# Nanobody mutations against a HigA antidote protein

The target is a HigA family addiction module antidote protein from a Verrucomicrobiota bacterium, and the sequence shown may be one domain of it. Its site is mostly helical, mixing hydrophobic side chains with polar and charged ones. The binder is a 126-residue nanobody, numbered sequentially along its chain. Every structure and outcome here comes from computation, not from laboratory measurement.

Target sequence: MNPTASRIHPGIILRTEFFEPMAITQLAAAKATGIPQSRLSEILAGRRSITPDTAARLGRYFRVDPRNWLNLQVAFDLWKLEQASGRQLNRDVKPLVAA

Starting nanobody: EVQLLESGGGLVQAGDSLRLSCAASGRTFSNYVMGWFRQAPGKEREFVAAILVRYGITYYADSVKGRFTISRDNAKNTVYLQMNSLKPEDTAIYYCAAVRSRGGKYWDVESQYDYWGQGTQVTVSS

Here is the predicted structure of the unmutated complex.
Amino acid sequence: MNPTASRIHPGIILRTEFFEPMAITQLAAAKATGIPQSRLSEILAGRRSITPDTAARLGRYFRVDPRNWLNLQVAFDLWKLEQASGRQLNRDVKPLVAA
Amino acid sequence: EVQLLESGGGLVQAGDSLRLSCAASGRTFSNYVMGWFRQAPGKEREFVAAILVRYGITYYADSVKGRFTISRDNAKNTVYLQMNSLKPEDTAIYYCAAVRSRGGKYWDVESQYDYWGQGTQVTVSS
Repeated sequence: MNPTASRIHPGIILRTEFFEPMAITQLAAAKATGIPQSRLSEILAGRRSITPDTAARLGRYFRVDPRNWLNLQVAFDLWKLEQASGRQLNRDVKPLVAA
Repeated sequence: EVQLLESGGGLVQAGDSLRLSCAASGRTFSNYVMGWFRQAPGKEREFVAAILVRYGITYYADSVKGRFTISRDNAKNTVYLQMNSLKPEDTAIYYCAAVRSRGGKYWDVESQYDYWGQGTQVTVSS
């Protein structure tokens, strides 16, 4: 994964690399995928996570392996967690020491 | 502008693995979609796999899903095609292709790609 790419919500990537360049409306995609339009809107705005069900639907629609969306979501979530709580996690959790 | 150089082709037996490389020269490697196509004797060139380099988003032809993996190494400006469980029907000249990442493109359509390598031969014997 490109480290810079992990700092971008996958919904933003969907919007800028798929929806906008391909001129796909949220209404058309919602109808074709069965994803509620309000949920799709929140995802494309970077406010809502991509779930396995959503990834499977988008994967069929764009003919992309659903794991692409989930991997991007995991990378973003871990980056965001590190920014918000990384120091606290270092204080709270000590590595297991080999016997 | 980008120039593409494939390597890693060869003769292997069915069930073997082989790794192809495509080194890209030039600036802005991350701005490309990189793809692999192949052409068997007497057949049209067909899509194999593609990667949106910046984000690592991959796409595969149905015939290779689960057996082939496309990946990239941004430090080396190189894309790889790991081919596992090879079959005689995978025998072909494999071409690396590239196009700047822009919308309105279908990554499995060869006419969408602007830059092409010279190809590397993969032969799978039974």

In the starting model, the binder's CDR2 loop (L52, Y55, I57, T58, Y59) spans a target surface that includes I13, E17, F18, R63, V64, N68 and W69. Its CDR3 loop (S101, G104, Y106, W107) meets target E17, F18, P21 and M22. Each variant is compared with the reference, meaning the best design so far, beginning with the starting nanobody.

## Y55Q

Problem: What happens to predicted binding if we go with Y55Q?

Solution: It gets much weaker. In the reference, the CDR2 tyrosine rests against target A5, I13 and E17. With glutamine, the binder cannot be placed reliably. A flexible amide is probably a poor substitute for a broad ring on this partly hydrophobic patch.

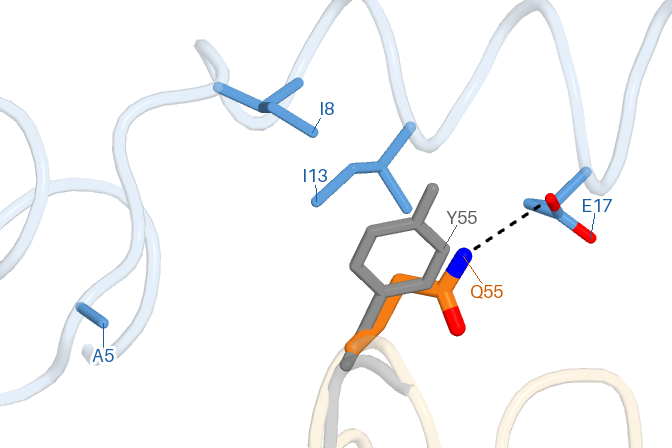
Close-up of Y55Q with target A5, I8, I13 and E17, showing the old side chain in gray, the new one in orange and target residues in blue. Each close-up shows one of several predicted models, with close polar atoms joined by dashes; the text follows the consensus of the predictions, so the two can differ.

## I57H

Problem: Would the I57H variant be preferred over the reference for engaging the target?

Solution: No, the reference is predicted to bind far better. Binder I57, in CDR2, nestles among target F18, N68, W69 and L72, while the histidine variant has no dependable pose. A polar, rigid ring likely fits badly in these largely nonpolar surroundings.

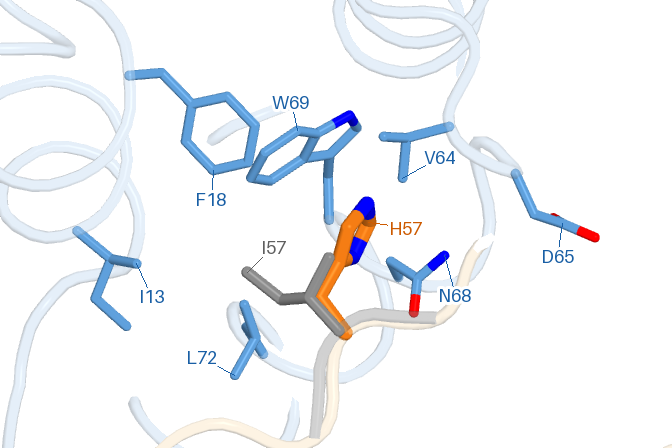
I57H laid onto the earlier design's pose, with target residues including F18, N68, W69 and L72.

## I57R

Problem: Is I57R an upgrade over the reference for predicted binding?

Solution: No, it's a large downgrade. The isoleucine's fit against target F18, N68, W69 and L72 gives way to an uncertain complex. Arginine is long and charged, and burying it among hydrophobic residues is presumably costly.

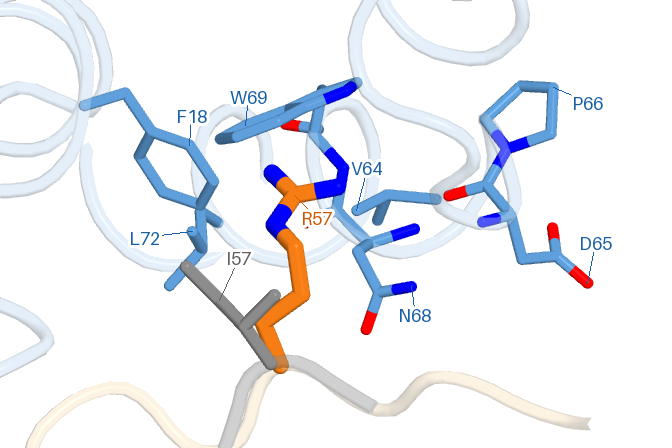
I57R laid onto the earlier design's pose, with target residues including F18, V64, D65 and W69.

## G103I

Problem: Where does the G103I variant land relative to the reference?

Solution: About on par in predicted binding, so the reference stays. This CDR3 glycine only grazes target P21 and M22, and isoleucine only grazes P21. The added hydrophobic bulk seems to find little to cover.

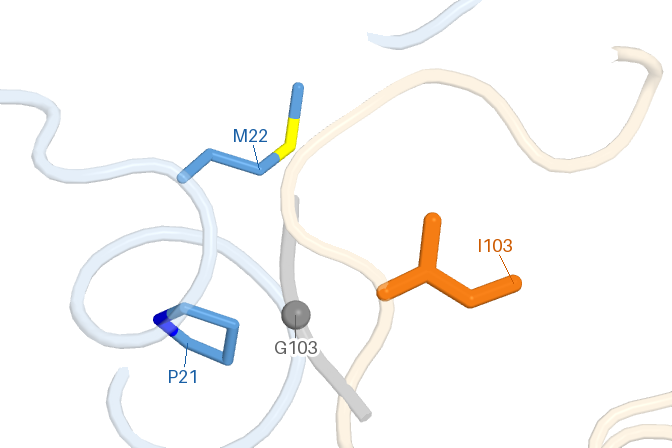
Close-up of G103I with target P21 and M22.

## I57V

Problem: How does predicted binding respond if we go with I57V?

Solution: It improves, and this variant becomes the reference. Valine keeps isoleucine's contacts with target N68 and W69, gives up F18 and L72, and picks up V64. In CDR3, binder S101 loses its hydrogen bond to target E17, while binder R102 gains a salt bridge to E17 and contact with P21. A shorter side chain that remains branched and hydrophobic may let the loops settle more favorably.

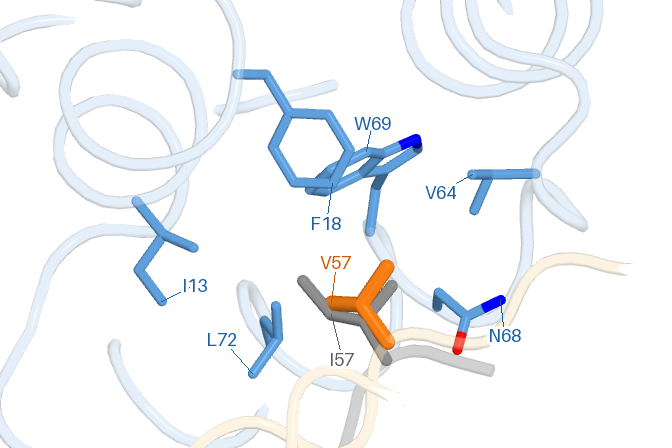
Close-up of I57V with target I13, F18, V64, N68, W69 and L72.

## Y55F

Problem: Would Y55F be preferred over the reference, which now carries I57V?

Solution: No, the reference is predicted to bind better. Both rings lie against target A5, I8, I13 and E17, but with phenylalanine, binder R102 loses its salt bridge to target E17 and its contact with P21. The tyrosine hydroxyl may help organize the region around E17, although the contacts show no hydrogen bond from it.

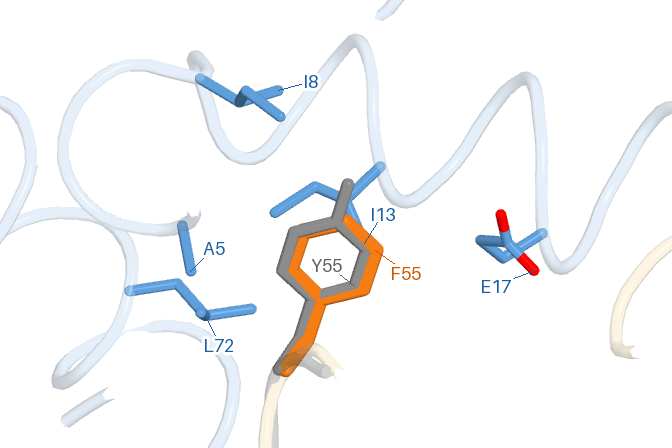
Close-up of Y55F with target A5, I8, I13, E17 and L72.

## R102S

Problem: Is R102S a step up from the reference in predicted binding?

Solution: No, it's a step down. The CDR3 arginine lies along target T16, E17 and P21 and forms a salt bridge with E17. Serine merely brushes E17. Losing both the reach and the positive charge probably accounts for the drop.

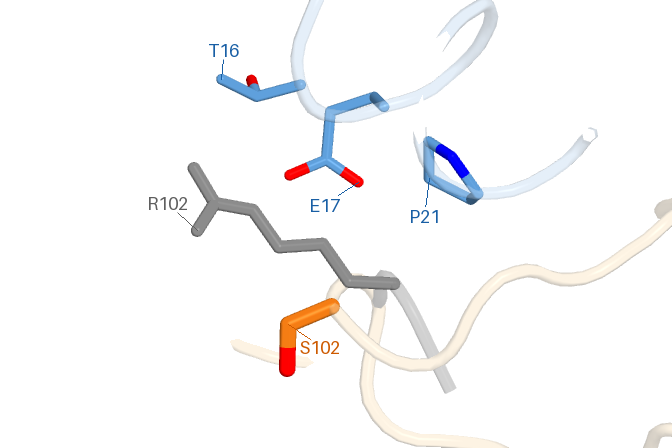
Close-up of R102S with target T16, E17 and P21.

## Y55M

Problem: Where does the Y55M variant land relative to the reference?

Solution: Far below it in predicted binding. Tyrosine covers target A5, I8, I13 and E17, whereas methionine leaves the binder's placement uncertain. Methionine is hydrophobic but flexible and has no flat face, which suggests that this patch needs shape as well as nonpolar character.

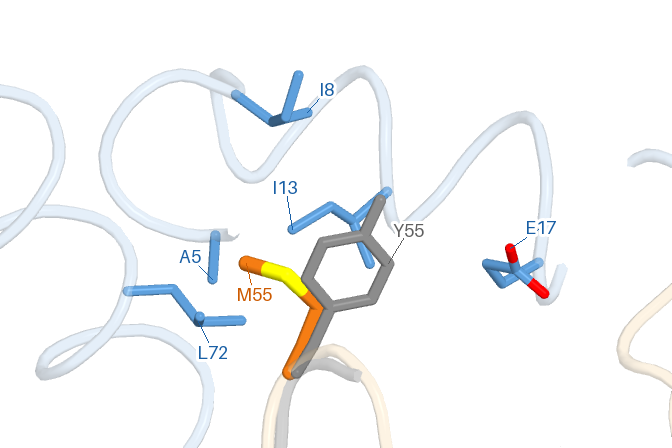
Y55M laid onto the earlier design's pose, with target A5, I8, I13, E17 and L72.

## Y55I

Problem: What happens to predicted binding with Y55I?

Solution: It weakens sharply. No reliable pose emerges once the ring against target A5, I8, I13 and E17 is gone. Isoleucine is shorter and branches near the backbone, so it probably cannot span the same surface.

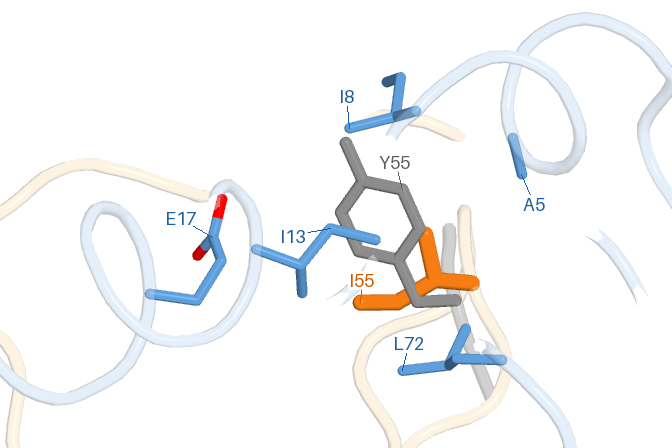
Close-up of Y55I with target A5, I8, I13, E17 and L72.

## Y106F

Problem: Would the Y106F variant be favored over the reference for engaging the target?

Solution: No, the reference is expected to bind better. The CDR3 tyrosine leans on target M22, while phenylalanine makes only glancing contact with target R63. Binder Y59 also loses a hydrogen bond to R63. Removing the hydroxyl appears to change how the ring sits, with effects that reach CDR2.

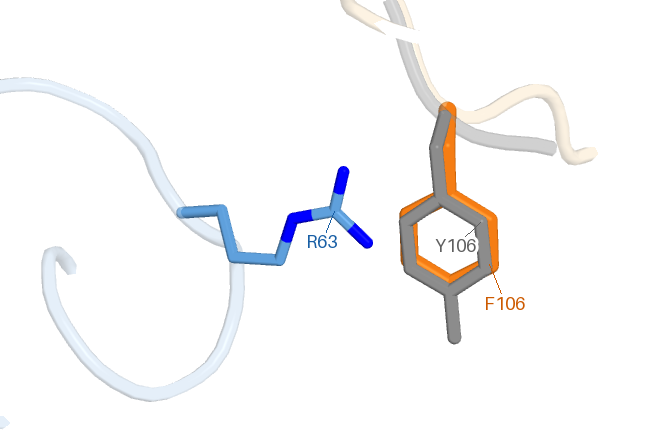
Y106F with target R63, the old binder laid onto the new pose.

## Y55R

Problem: Is Y55R an upgrade over the reference for predicted binding?

Solution: No, it's a major downgrade. Tyrosine's contacts with target A5, I8, I13 and E17 are replaced by no trustworthy arrangement. Arginine could in principle pair with E17, but that apparently cannot make up for losing the ring against the hydrophobic residues.

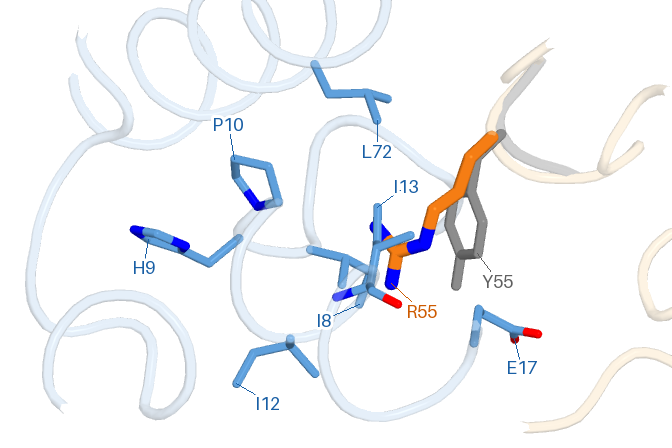
Y55R laid onto the earlier design's pose, with target residues including I8, I13 and E17.

## Y55H

Problem: Where does Y55H stand relative to the reference?

Solution: Far below it in predicted binding. Histidine keeps an aromatic ring where tyrosine meets target A5, I8, I13 and E17, yet the modelled complex is unreliable. Its ring is smaller and more polar, and phenylalanine's milder loss suggests that a six-membered carbon ring matters here.

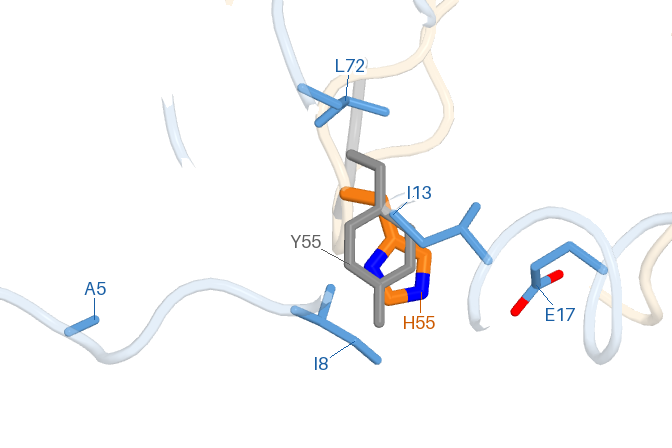
Close-up of Y55H with target A5, I8, I13, E17 and L72.

## L52V

Problem: What happens to predicted binding if we go with L52V?

Solution: It gets much weaker. This CDR2 leucine sits against target E17, and with valine the binder has no well-defined placement. Valine may be too short to fill the space, or its branching may disturb the loop. The shortening that helps at binder position 57 does not transfer here.

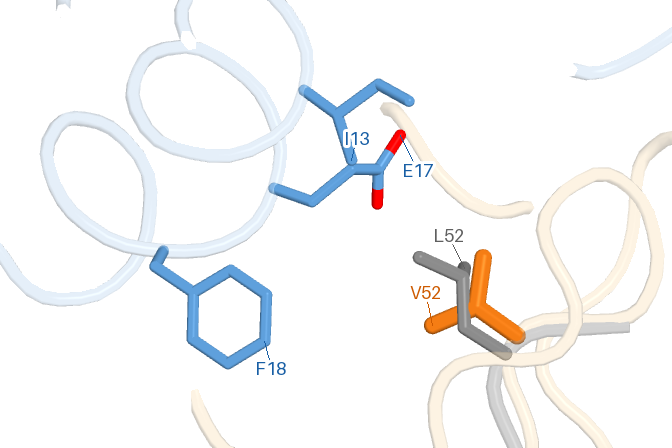
Close-up of L52V with target I13, E17 and F18.

## G103R

Problem: Would the G103R variant be preferred over the reference?

Solution: Yes, it is predicted to bind better, and the reference becomes I57V/G103R. Neither glycine nor arginine holds a lasting contact with the target here, so the contacts do not explain the gain. Charge or loop shape could contribute. The neutral result for isoleucine, though obtained on the starting design, hints that simply replacing glycine is not enough.

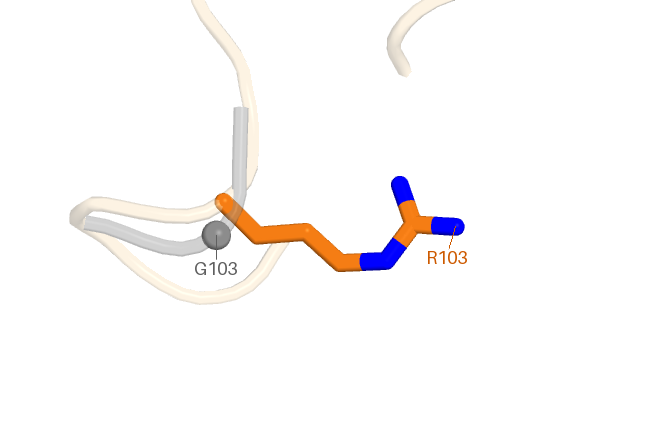
Close-up of G103R, with no target residue near enough to be drawn.

## V57P

Problem: Is V57P an upgrade over the reference for predicted binding?

Solution: No, it's a large downgrade. In this reference, valine contacts target N68, and proline touches both N68 and L72, so lost contact is not the explanation. Proline restricts the backbone and lacks an amide hydrogen, which may strain CDR2 beside binder T58, the backbone hydrogen-bond partner of target N68.

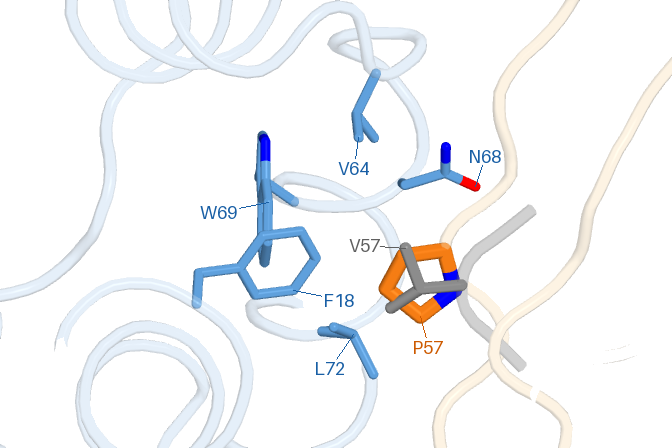
Close-up of V57P with target F18, V64, N68, W69 and L72.

## G104A

Problem: Where does the G104A variant land relative to the reference?

Solution: Above it in predicted binding, making I57V/G103R/G104A the reference. This CDR3 glycine has no persistent target contact in the preceding design, and alanine just skims target P21 and M22. Elsewhere, binder L52 and V57 gain contact with target F18, and binder Y59 with target V64. Binder R102 and Y106 lose contact with target P21 and M22, respectively. The methyl group may steady CDR3 in a way that seats CDR2 more snugly.

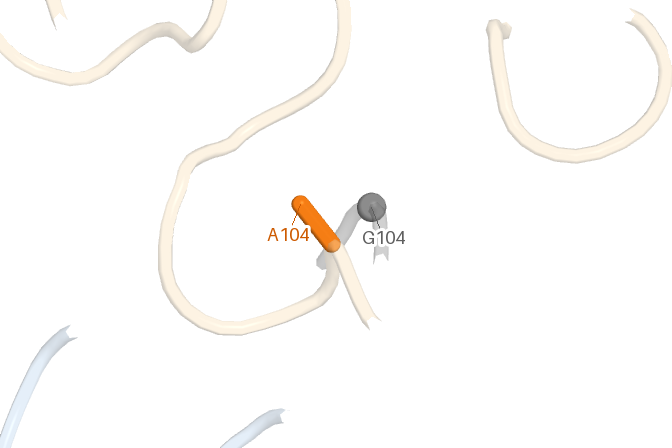
Close-up of G104A, with no target residue close enough to be drawn.

## S101T

Problem: How does predicted binding change if we go with S101T?

Solution: It falls steeply. In the current reference, this CDR3 serine again forms a hydrogen bond with target E17. Threonine also has a hydroxyl, yet the variant yields no credible pose. Its extra methyl group may crowd the site or turn the hydroxyl away.

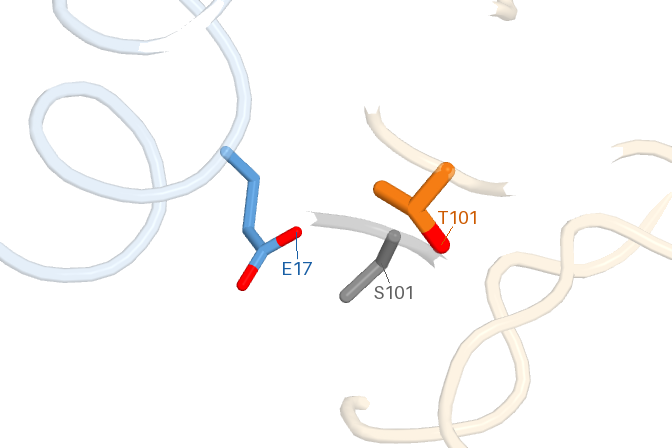
Close-up of S101T with target E17.

## V99T

Problem: Would V99T be preferred over the reference for engaging the target?

Solution: No, neither is predicted to bind appreciably better, and the reference stays. Valine and threonine both lack sustained target contact at this CDR3 position. They are similar in shape, so a change in polarity away from the interface plausibly matters little.

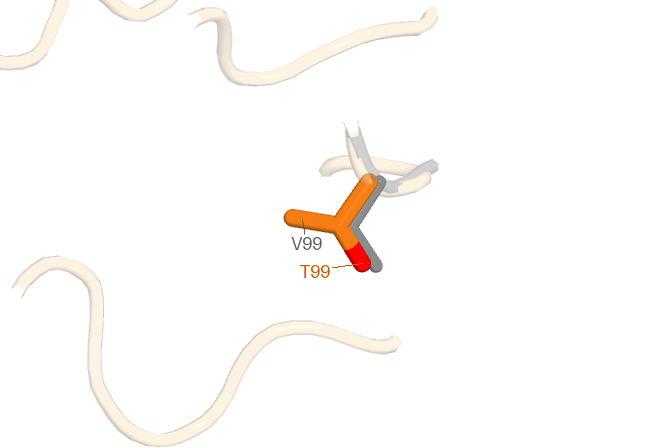
Close-up of V99T, with no target residue within drawing range.

## A104I

Problem: Is A104I an upgrade over the reference for predicted binding?

Solution: No, it's a downgrade. Alanine lightly touches target P21 and M22, while isoleucine brushes only P21, and binder R102 no longer lies closely against target E17. The larger, branched side chain may shift CDR3 without adding useful contact.

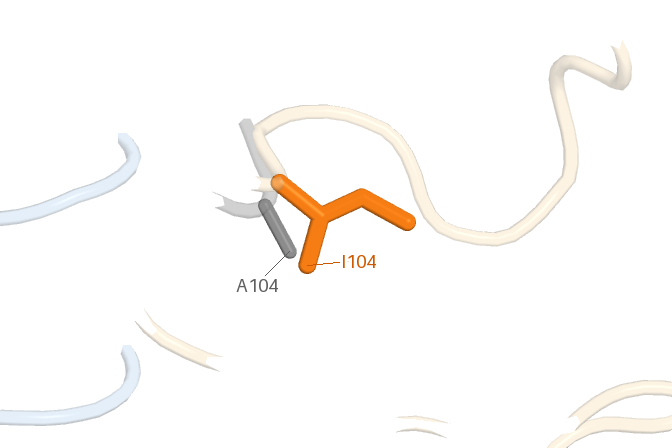
Close-up of A104I, with no target residue near enough to be drawn.

## The overall best design

The best design carries I57V/G103R/G104A. It is predicted to bind far better than the starting nanobody, and its interface is modelled with confidence.

Final sequence: EVQLLESGGGLVQAGDSLRLSCAASGRTFSNYVMGWFRQAPGKEREFVAAILVRYGVTYYADSVKGRFTISRDNAKNTVYLQMNSLKPEDTAIYYCAAVRSRRAKYWDVESQYDYWGQGTQVTVSS

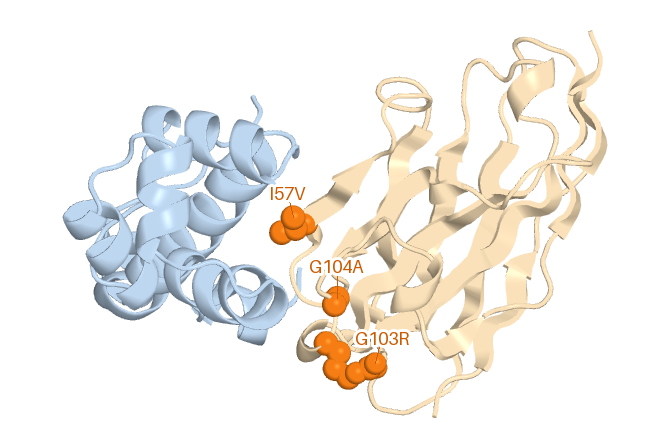
The whole final complex, with the target in pale blue, the binder in pale orange and the side chains that differ from the start as orange spheres.

## What this target wants from a binder

In CDR2, the predictions favor tyrosine at binder position 55, covering target A5, I13 and E17. Phenylalanine costs predicted binding, and the other replacements tried cost far more. Position 57 favors a compact, branched hydrophobic residue against target F18, N68 and W69, with valine ahead of isoleucine. Position 52 favors leucine, against target E17 and F18.

In CDR3, the predictions favor two partners for target E17: a small serine at binder position 101 for a hydrogen bond and arginine at 102 for a salt bridge. At the edge of the interface, they favor arginine at 103, for reasons the contacts leave open, and alanine at 104. Tyrosine is preferred to phenylalanine at 106, while 99 accepts valine or threonine.

The final model also has a backbone hydrogen bond from binder T58 to target N68, binder Y59 against target R63 and V64, binder K105 against target M22, and binder W107 against target F18 and M22. No variant tests these positions.

The predictions argue against histidine, arginine or proline at binder position 57, isoleucine at 104, and removing the charge and length of R102. They also argue against the seemingly conservative L52V and S101T, each of which brings a large predicted loss.